Scientist: A leucine stands out on this target, a Rep_fac_C domain-containing protein from Strongyloidea, with both contacting helices of our minibinder gathered around it.

The target is: MKRIELQVNYDDEGLNALLFTAQGDMRQALNNLQCTVTAYNYVSSENVLKVCDEPHPQLMANMLTLCAQQNVKEAAQIIHDFYRMGYSPEDIISNMFRVSKTVSLPEYVKMEFMKEIGLCHMRISEGLSSLLQLSGLVAKLCAVETK

The starting binder is: MSKAVLELLKIMRKLEKELKKSKVSSESDVIDFISEVWEEVNEFEIEIKNNDDDDSEIGKKVFEEYEEKFLEVILELIENVD

Computed backbone of the complex, before any changes:
Amino acid sequence: MKRIELQVNYDDEGLNALLFTAQGDMRQALNNLQCTVTAYNYVSSENVLKVCDEPHPQLMANMLTLCAQQNVKEAAQIIHDFYRMGYSPEDIISNMFRVSKTVSLPEYVKMEFMKEIGLCHMRISEGLSSLLQLSGLVAKLCAVETK
Amino acid sequence: MSKAVLELLKIMRKLEKELKKSKVSSESDVIDFISEVWEEVNEFEIEIKNNDDDDSEIGKKVFEEYEEKFLEVILELIENVD
Repeated sequence: MKRIELQVNYDDEGLNALLFTAQGDMRQALNNLQCTVTAYNYVSSENVLKVCDEPHPQLMANMLTLCAQQNVKEAAQIIHDFYRMGYSPEDIISNMFRVSKTVSLPEYVKMEFMKEIGLCHMRISEGLSSLLQLSGLVAKLCAVETK
Repeated sequence: MSKAVLELLKIMRKLEKELKKSKVSSESDVIDFISEVWEEVNEFEIEIKNNDDDDSEIGKKVFEEYEEKFLEVILELIENVD
């Protein structure tokens, strides 16, 4: 494999997206980089997420922030929009868990969100109804006491 | 009538009763209600998935028929928030 770091066009958000999608696996990060360069010849967050078929992390962070504000309507809309875009429930819940670890919310809120998201992920992995799990999860996250 | 079917119908009746209220519900009231019902649905689904008896198999089939209805009611309750 040729070394092409000098010829690879990227920005900081693209690099962050590679780290996000790789989930700590350097081999996966290099594979995703290669796929992104091959497909788009530029490593932006959008291009990486398209190659990796990932919901946009900032939009997911917005959803979690809305839950903390008890805005169940707009939070539910974002989740259903991801579903309508064709993301599987597994993709949605996995993305949500990873975003919940870094979202700008108080630590006790993030800990409660991660607990509920993890339980929901486990239920979806066990074959429970994925659409009901996601819809109810939004209400459950909104129910987390922010004070 | 199947025990699983009776449990499912009780949950659906709670949803229908809440939906038929003439009063506009606050965000907090809708959030609390959906959270409580969602926990009941989760417990039901876990029970029928983890058991292999005939009653649980009936429950799985009936739940598949009601799943879309549960979702529609939950979404309508969210839409009806003041």

What surrounds it?

Colleague: That is target Leu132, met by binder Trp38 from helix 2 and Phe63, Glu67 and Phe70 from helix 3. All structures and outcomes here are predictions from modelling, not measurements.

Scientist: Take I46K+I74V+L75R. Binder Ile46 grazes target Leu128, Ile74 grazes target Leu132 and Ser135, and Leu75 rests against target His80. What happens?

Colleague: The modelled interface deteriorates, with no reliable placement for the binder. Two new charges and a shorter side chain may erode its greasy face.

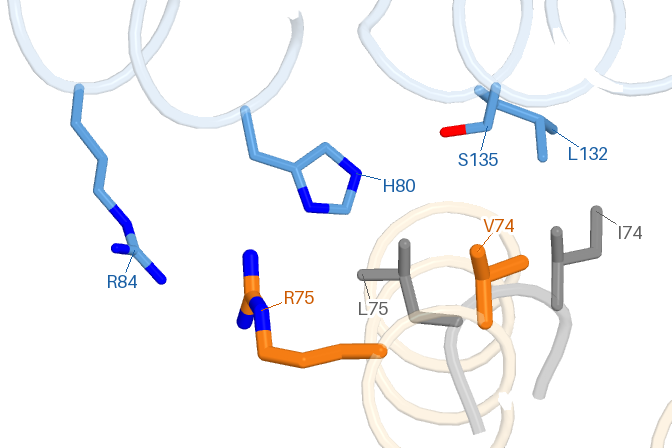
L75R and I74V near target His80, Arg84, Leu132 and Ser135, with old side chains gray, new ones orange and target residues blue. Dashes in these pictures mark polar contacts in a single prediction; the discussion ignores those that don't recur across predictions.

Scientist: And E67A+L75F? Binder Glu67 hydrogen-bonds to target Ser129 and touches Leu132; Leu75 meets target His80.

Colleague: It is inferior by the score, and its pose is uncertain. Alanine cannot make that bond and phenylalanine is bulkier, but their effects are inseparable.

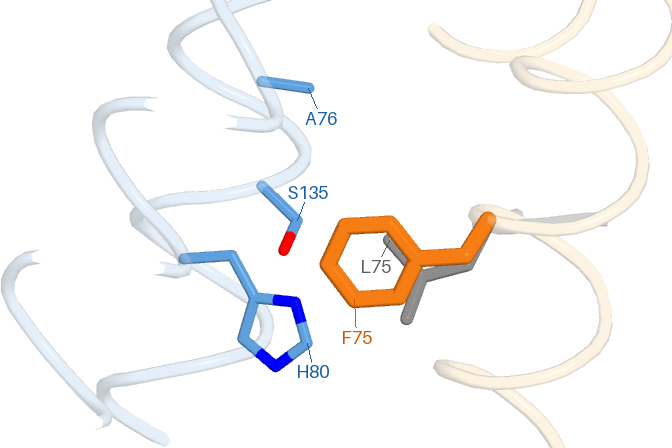
L75F beside target Ala76, His80 and Ser135.

Scientist: What about W38H+E39N+F70E? Binder Trp38 spans target Arg123, Gln133, Gly136, Leu137 and Lys140, and bonds to the Leu132 backbone. Glu39 pairs with target Lys140, and Phe70 covers target Leu132.

Colleague: The modelled interface deteriorates, leaving no dependable pose. A carboxylate facing leucine is one plausible cost.

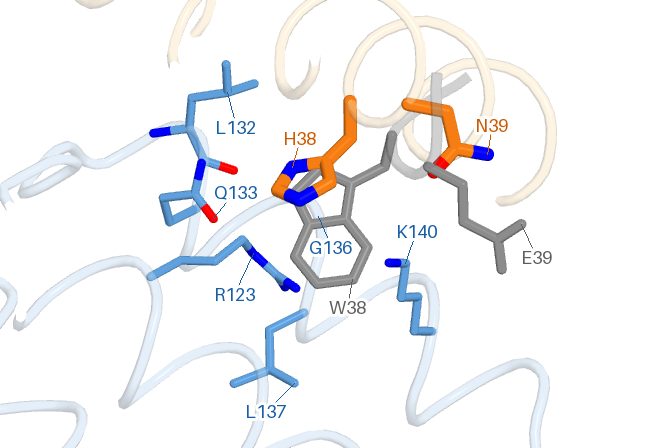
W38H and E39N with target Arg123, Leu132, Gln133 and Lys140.

Scientist: How does S35Y+E67Y fare? Binder Ser35 skims target Ala139, Lys140 and Ala143, while Glu67 bonds to target Ser129.

Colleague: By the score it is inferior, with no settled arrangement. Perhaps the rings need more room than the helices leave.

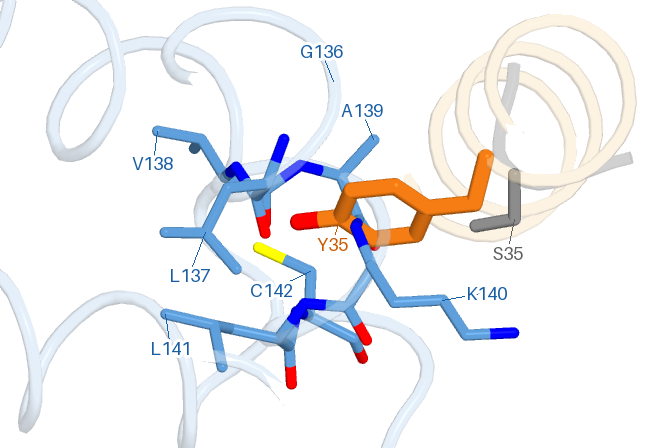
S35Y, laid onto the earlier pose, by target Gly136, Ala139 and Lys140.

Scientist: And F63V+E67T+L71T? Binder Phe63 and Glu67 both contact target Ser129 and Leu132; Leu71 meets target Leu131.

Colleague: The modelled interface deteriorates, and the binder's position is unresolved. Three short, beta-branched residues could cover the leucines poorly and weaken helix 3.

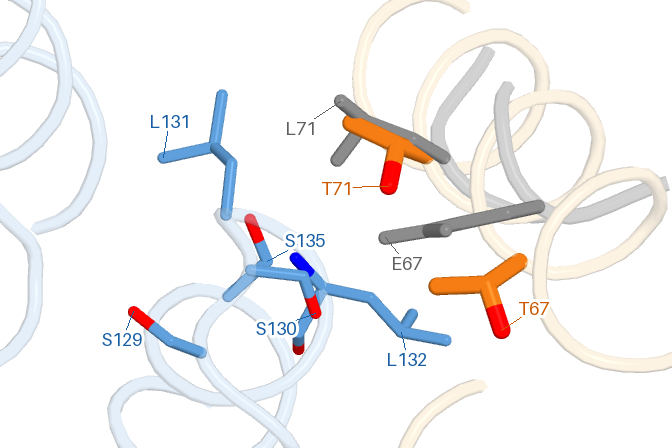
L71T and E67T near target Ser129, Leu131 and Leu132.

Scientist: What of W38Q+I78L? Binder Trp38 has that broad footprint around target Gly136, and Ile78 sits against target Val72, Lys73 and Ala76.

Colleague: This variant is inferior by the score and lacks a trustworthy pose. Losing the ring or reshaping position 78 might matter in this background.

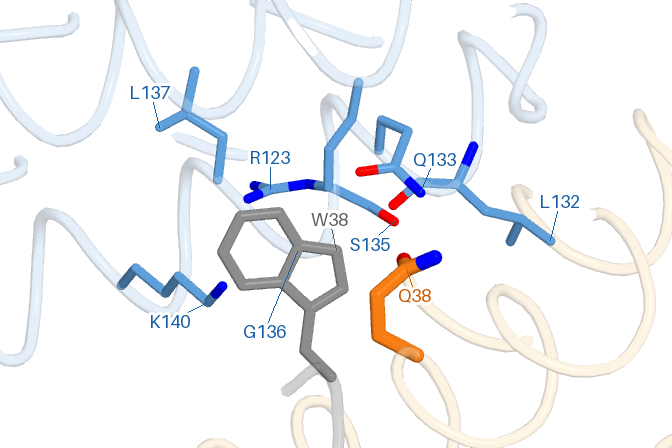
W38Q among target Arg123, Leu132, Gly136 and Lys140.

Scientist: Then E45S+E67A? Binder Glu45 touches target Leu128 and bonds to the Ser129 backbone; Glu67 also bonds to that serine.

Colleague: The modelled interface deteriorates, with no convincing placement. Shortening both partners of target Ser129 together may loosen that end.

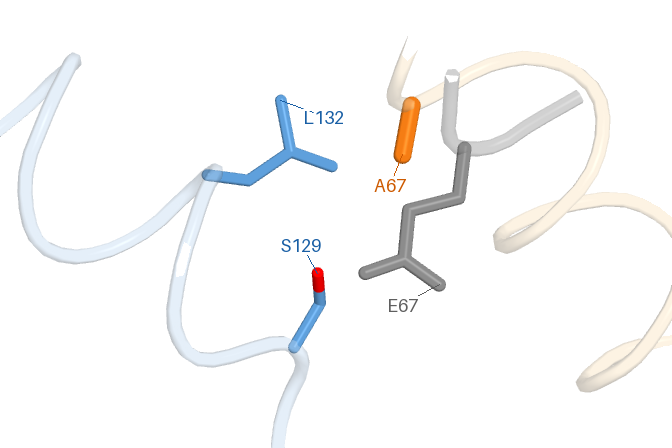
E67A, laid onto the earlier pose, beside target Ser129 and Leu132.

Scientist: How about K49A+I74Y+V81I? Binder Lys49 touches target Leu128 and bonds to the Gly127 backbone. Ile74 grazes target Leu132 and Ser135, and Val81 brushes target Val72 and Lys73.

Colleague: The modelled interface improves greatly, and this becomes the working design. Binder Tyr74 reaches target Ala76, His80 and Ser135, bonding to the serine's backbone. Ala49 has no steady contact, and Ile81 only brushes target Val72. Binder Trp38 trades target Gln133, Leu137 and Lys140 for Leu132 packing and a Ser135 bond. Tyrosine plausibly fills space that isoleucine leaves empty, though no variant isolates it.

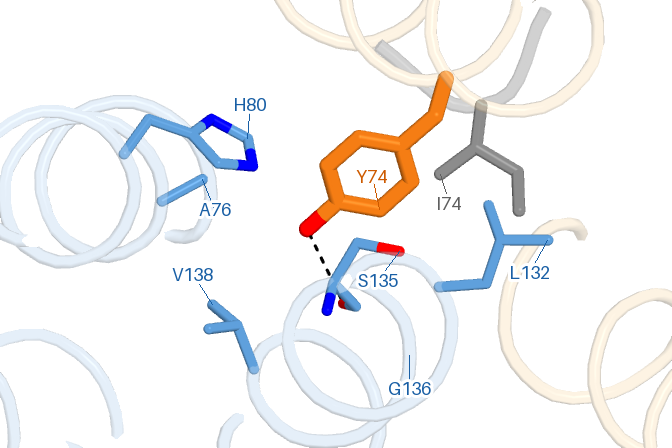
I74Y with target Ala76, His80, Leu132 and Ser135.

Scientist: From there, what does E27I+I34V+I46V do? Binder Glu27 skims target Gln70, Asn71 and Val72, Ile34 rests on target Ala139, and Ile46 grazes target Leu128.

Colleague: It is far inferior by the score, with no reliable pose. Trimming position 34 could leave a gap, and isoleucine may suit the polar loop poorly.

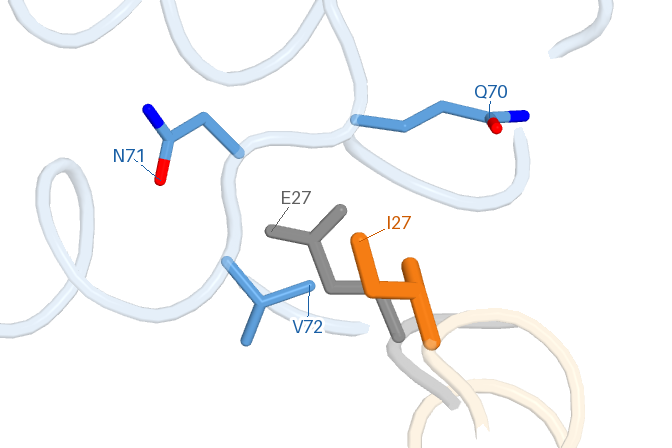
E27I near target Gln70, Asn71 and Val72.

Scientist: And E27L+E67D+I78T? Binder Glu27 borders that same loop, Glu67 bonds to target Ser129, and Ile78 contacts target Val72 and Lys73.

Colleague: The modelled interface deteriorates sharply, and the placement becomes uncertain. Threonine offers the valine less hydrophobic surface, while aspartate may hold its charge awkwardly near target Leu132.

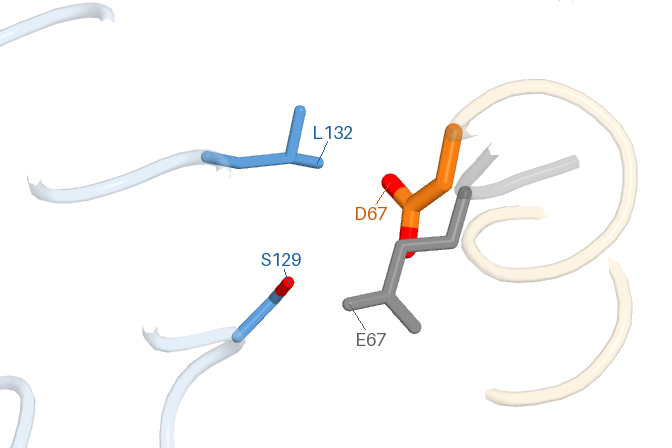
E67D, laid onto the earlier pose, by target Ser129 and Leu132.

Scientist: What about E45L+F63L+F70L? Binder Glu45 meets target Leu128 and Ser129, Phe63 meets target Ser129 and Leu132, and Phe70 also covers that leucine.

Colleague: The score makes it far inferior. Binder Leu70 still covers target Leu132 and Leu45 keeps target Leu128, which Leu63 only grazes. The hydrogen bonds from binder positions 38, 45 and 67 vanish. Extra grease apparently cannot replace those bonds and the ring at 63.

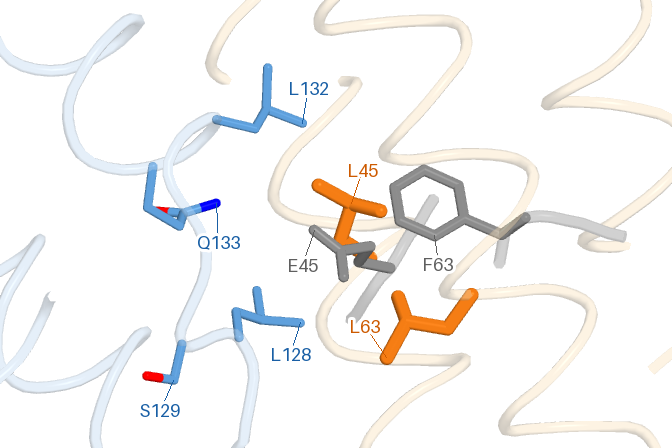
E45L and F63L with target Leu128, Ser129, Leu132 and Gln133.

Scientist: And S35R+F70N+L75I? Binder Ser35 skims target Ala139, Lys140 and Ala143, Phe70 covers target Leu132, and Leu75 meets target His80.

Colleague: The modelled interface deteriorates badly, with no credible pose. Arginine may be repelled by the lysine, and asparagine is a poor partner for leucine.

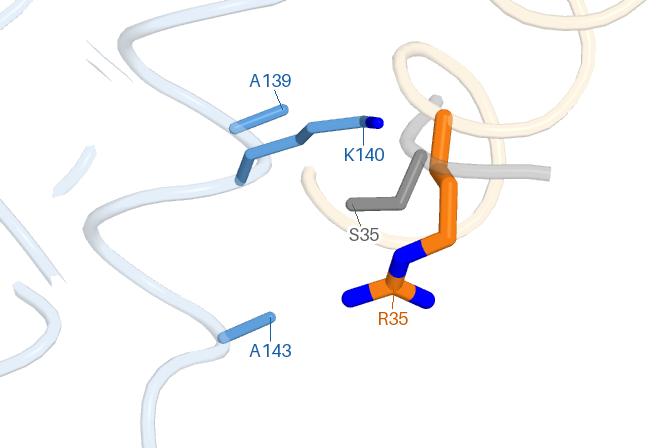
S35R facing target Ala139, Lys140 and Ala143.

Scientist: How does S35V+W38Q+E79D compare? Binder Ser35 lies lightly by target Ala139, and Glu79 forms a salt bridge with target Lys73. Trp38 touches target Leu132 and Gly136, bonding to Ser135 and the Leu132 backbone.

Colleague: The score is about level, so the working design stays. Binder Val35 settles against target Ala139 and Lys140, Gln38 keeps only target Gly136, and Asp79 hardly reaches target Lys73. The bridge from binder Glu39 and the bond from Glu67 go too. New packing may offset these losses.

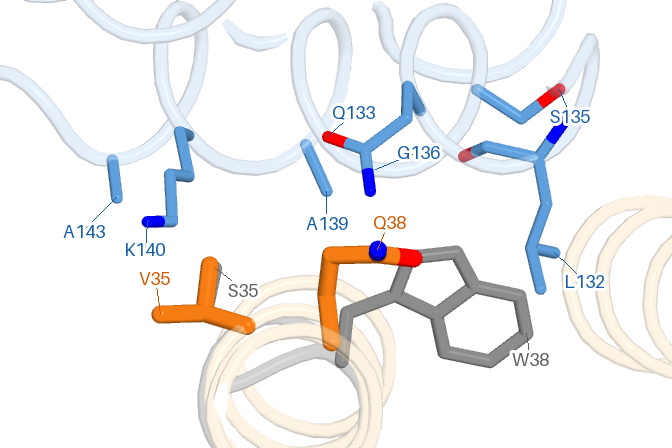
W38Q and S35V near target Gly136, Ala139 and Lys140.

Scientist: What about W38Q+F70M, where binder Trp38 and Phe70 both lean on target Leu132?

Colleague: The modelled interface improves, and both substitutions join the working design. Binder Gln38 touches target Gly136 and Lys140, and Met70 keeps target Leu132. Binder Glu27, Asn42 and Glu45 gain hydrogen bonds to the target's Val72 backbone, Arg123 and Gln133, respectively, while Tyr74 loses target Ala76 and its backbone bond. Flexible side chains may let the helices resettle. Glutamine's mixed results suggest that its value depends on the surrounding residues.

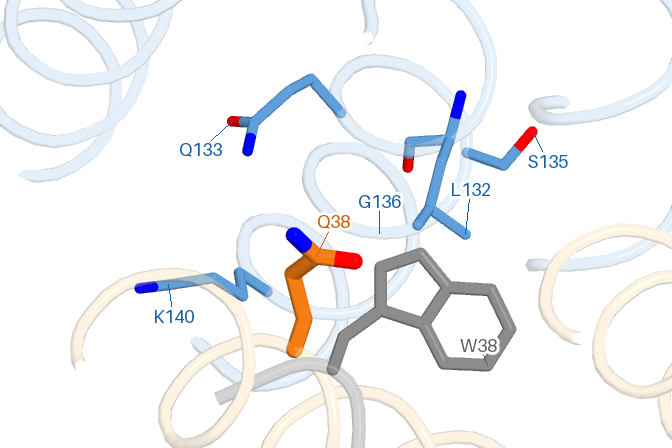
W38Q with target Leu132, Gly136 and Lys140.

Scientist: And L6V+S35V+E67S? Binder Leu6, in helix 1, has no steady target contact. Ser35 now touches target Lys140, and Glu67 bonds to target Ser129 and touches Leu132.

Colleague: It is superior by the score, and all three are carried forward. Binder Val35 adds target Ala139, Ser67 keeps target Leu132, Phe63 gains target Leu128, and Val6 stays clear. Valine's snug fit may help. The Ser129 bond goes, along with those just gained by binder Glu27 and Asn42, so its loss alone hardly explains the earlier setbacks involving position 67.

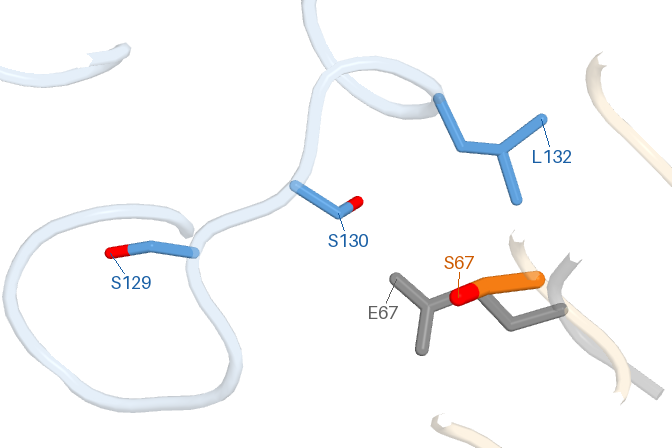
E67S beside target Ser129, Ser130 and Leu132.

Scientist: What does I34M+D55T+K60L do? Binder Ile34 rests on target Ala139, Asp55 makes no steady contact, and Lys60 grazes target Leu128.

Colleague: The modelled interface deteriorates steeply. The new residues keep much the same contacts; binder Glu45 gains target Leu128, and Ile78 loses target Val72. Those small shifts leave the size of the drop unexplained.

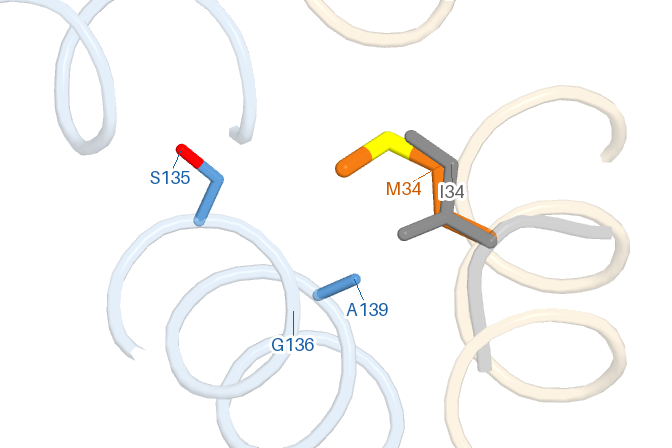
I34M near target Ser135, Gly136 and Ala139.

Scientist: Which design comes out best overall?

Colleague: The one carrying L6V+S35V+W38Q+K49A+E67S+F70M+I74Y+V81I. It is far superior to the start by the score, and its interface is confidently predicted.

Its sequence is: MSKAVVELLKIMRKLEKELKKSKVSSESDVIDFIVEVQEEVNEFEIEIANNDDDDSEIGKKVFEEYSEKMLEVYLELIENID

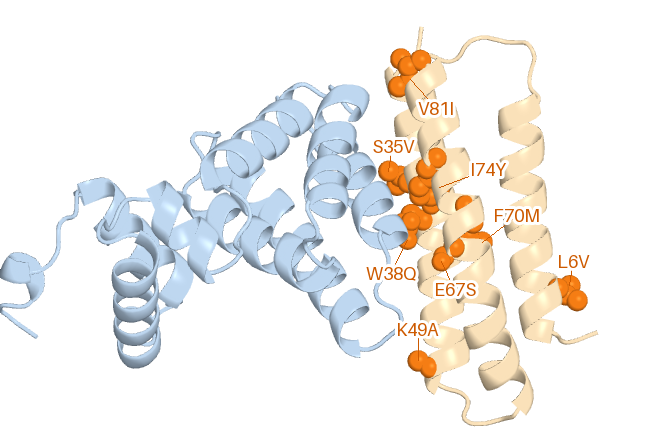
The final complex, with the target pale blue, the binder pale orange and side chains that differ from the start as orange spheres.

Scientist: So what does this target want from a binder?

Colleague: The predictions favor a largely hydrophobic cradle for target Leu132, built from binder Phe63, Met70, Leu71 and Tyr74, with a small serine at 67. Compact, branched binder Ile31, Ile34 and Val35 cover the patch around target Ala139 and Ala143, while Ile78 meets target Val72. Polar residues complete the fit: binder Gln38 over target Gly136, Asn42 and Glu45 bonding to target Gln133, and Glu79 long enough to pair with target Lys73.

They disfavor variants with polar residues at binder positions 70, 71 or 78, bulky ones at 35, smaller ones at 63, or replacements for Ile34 or Leu75. Every substitution comes with others, so these preferences remain inferences.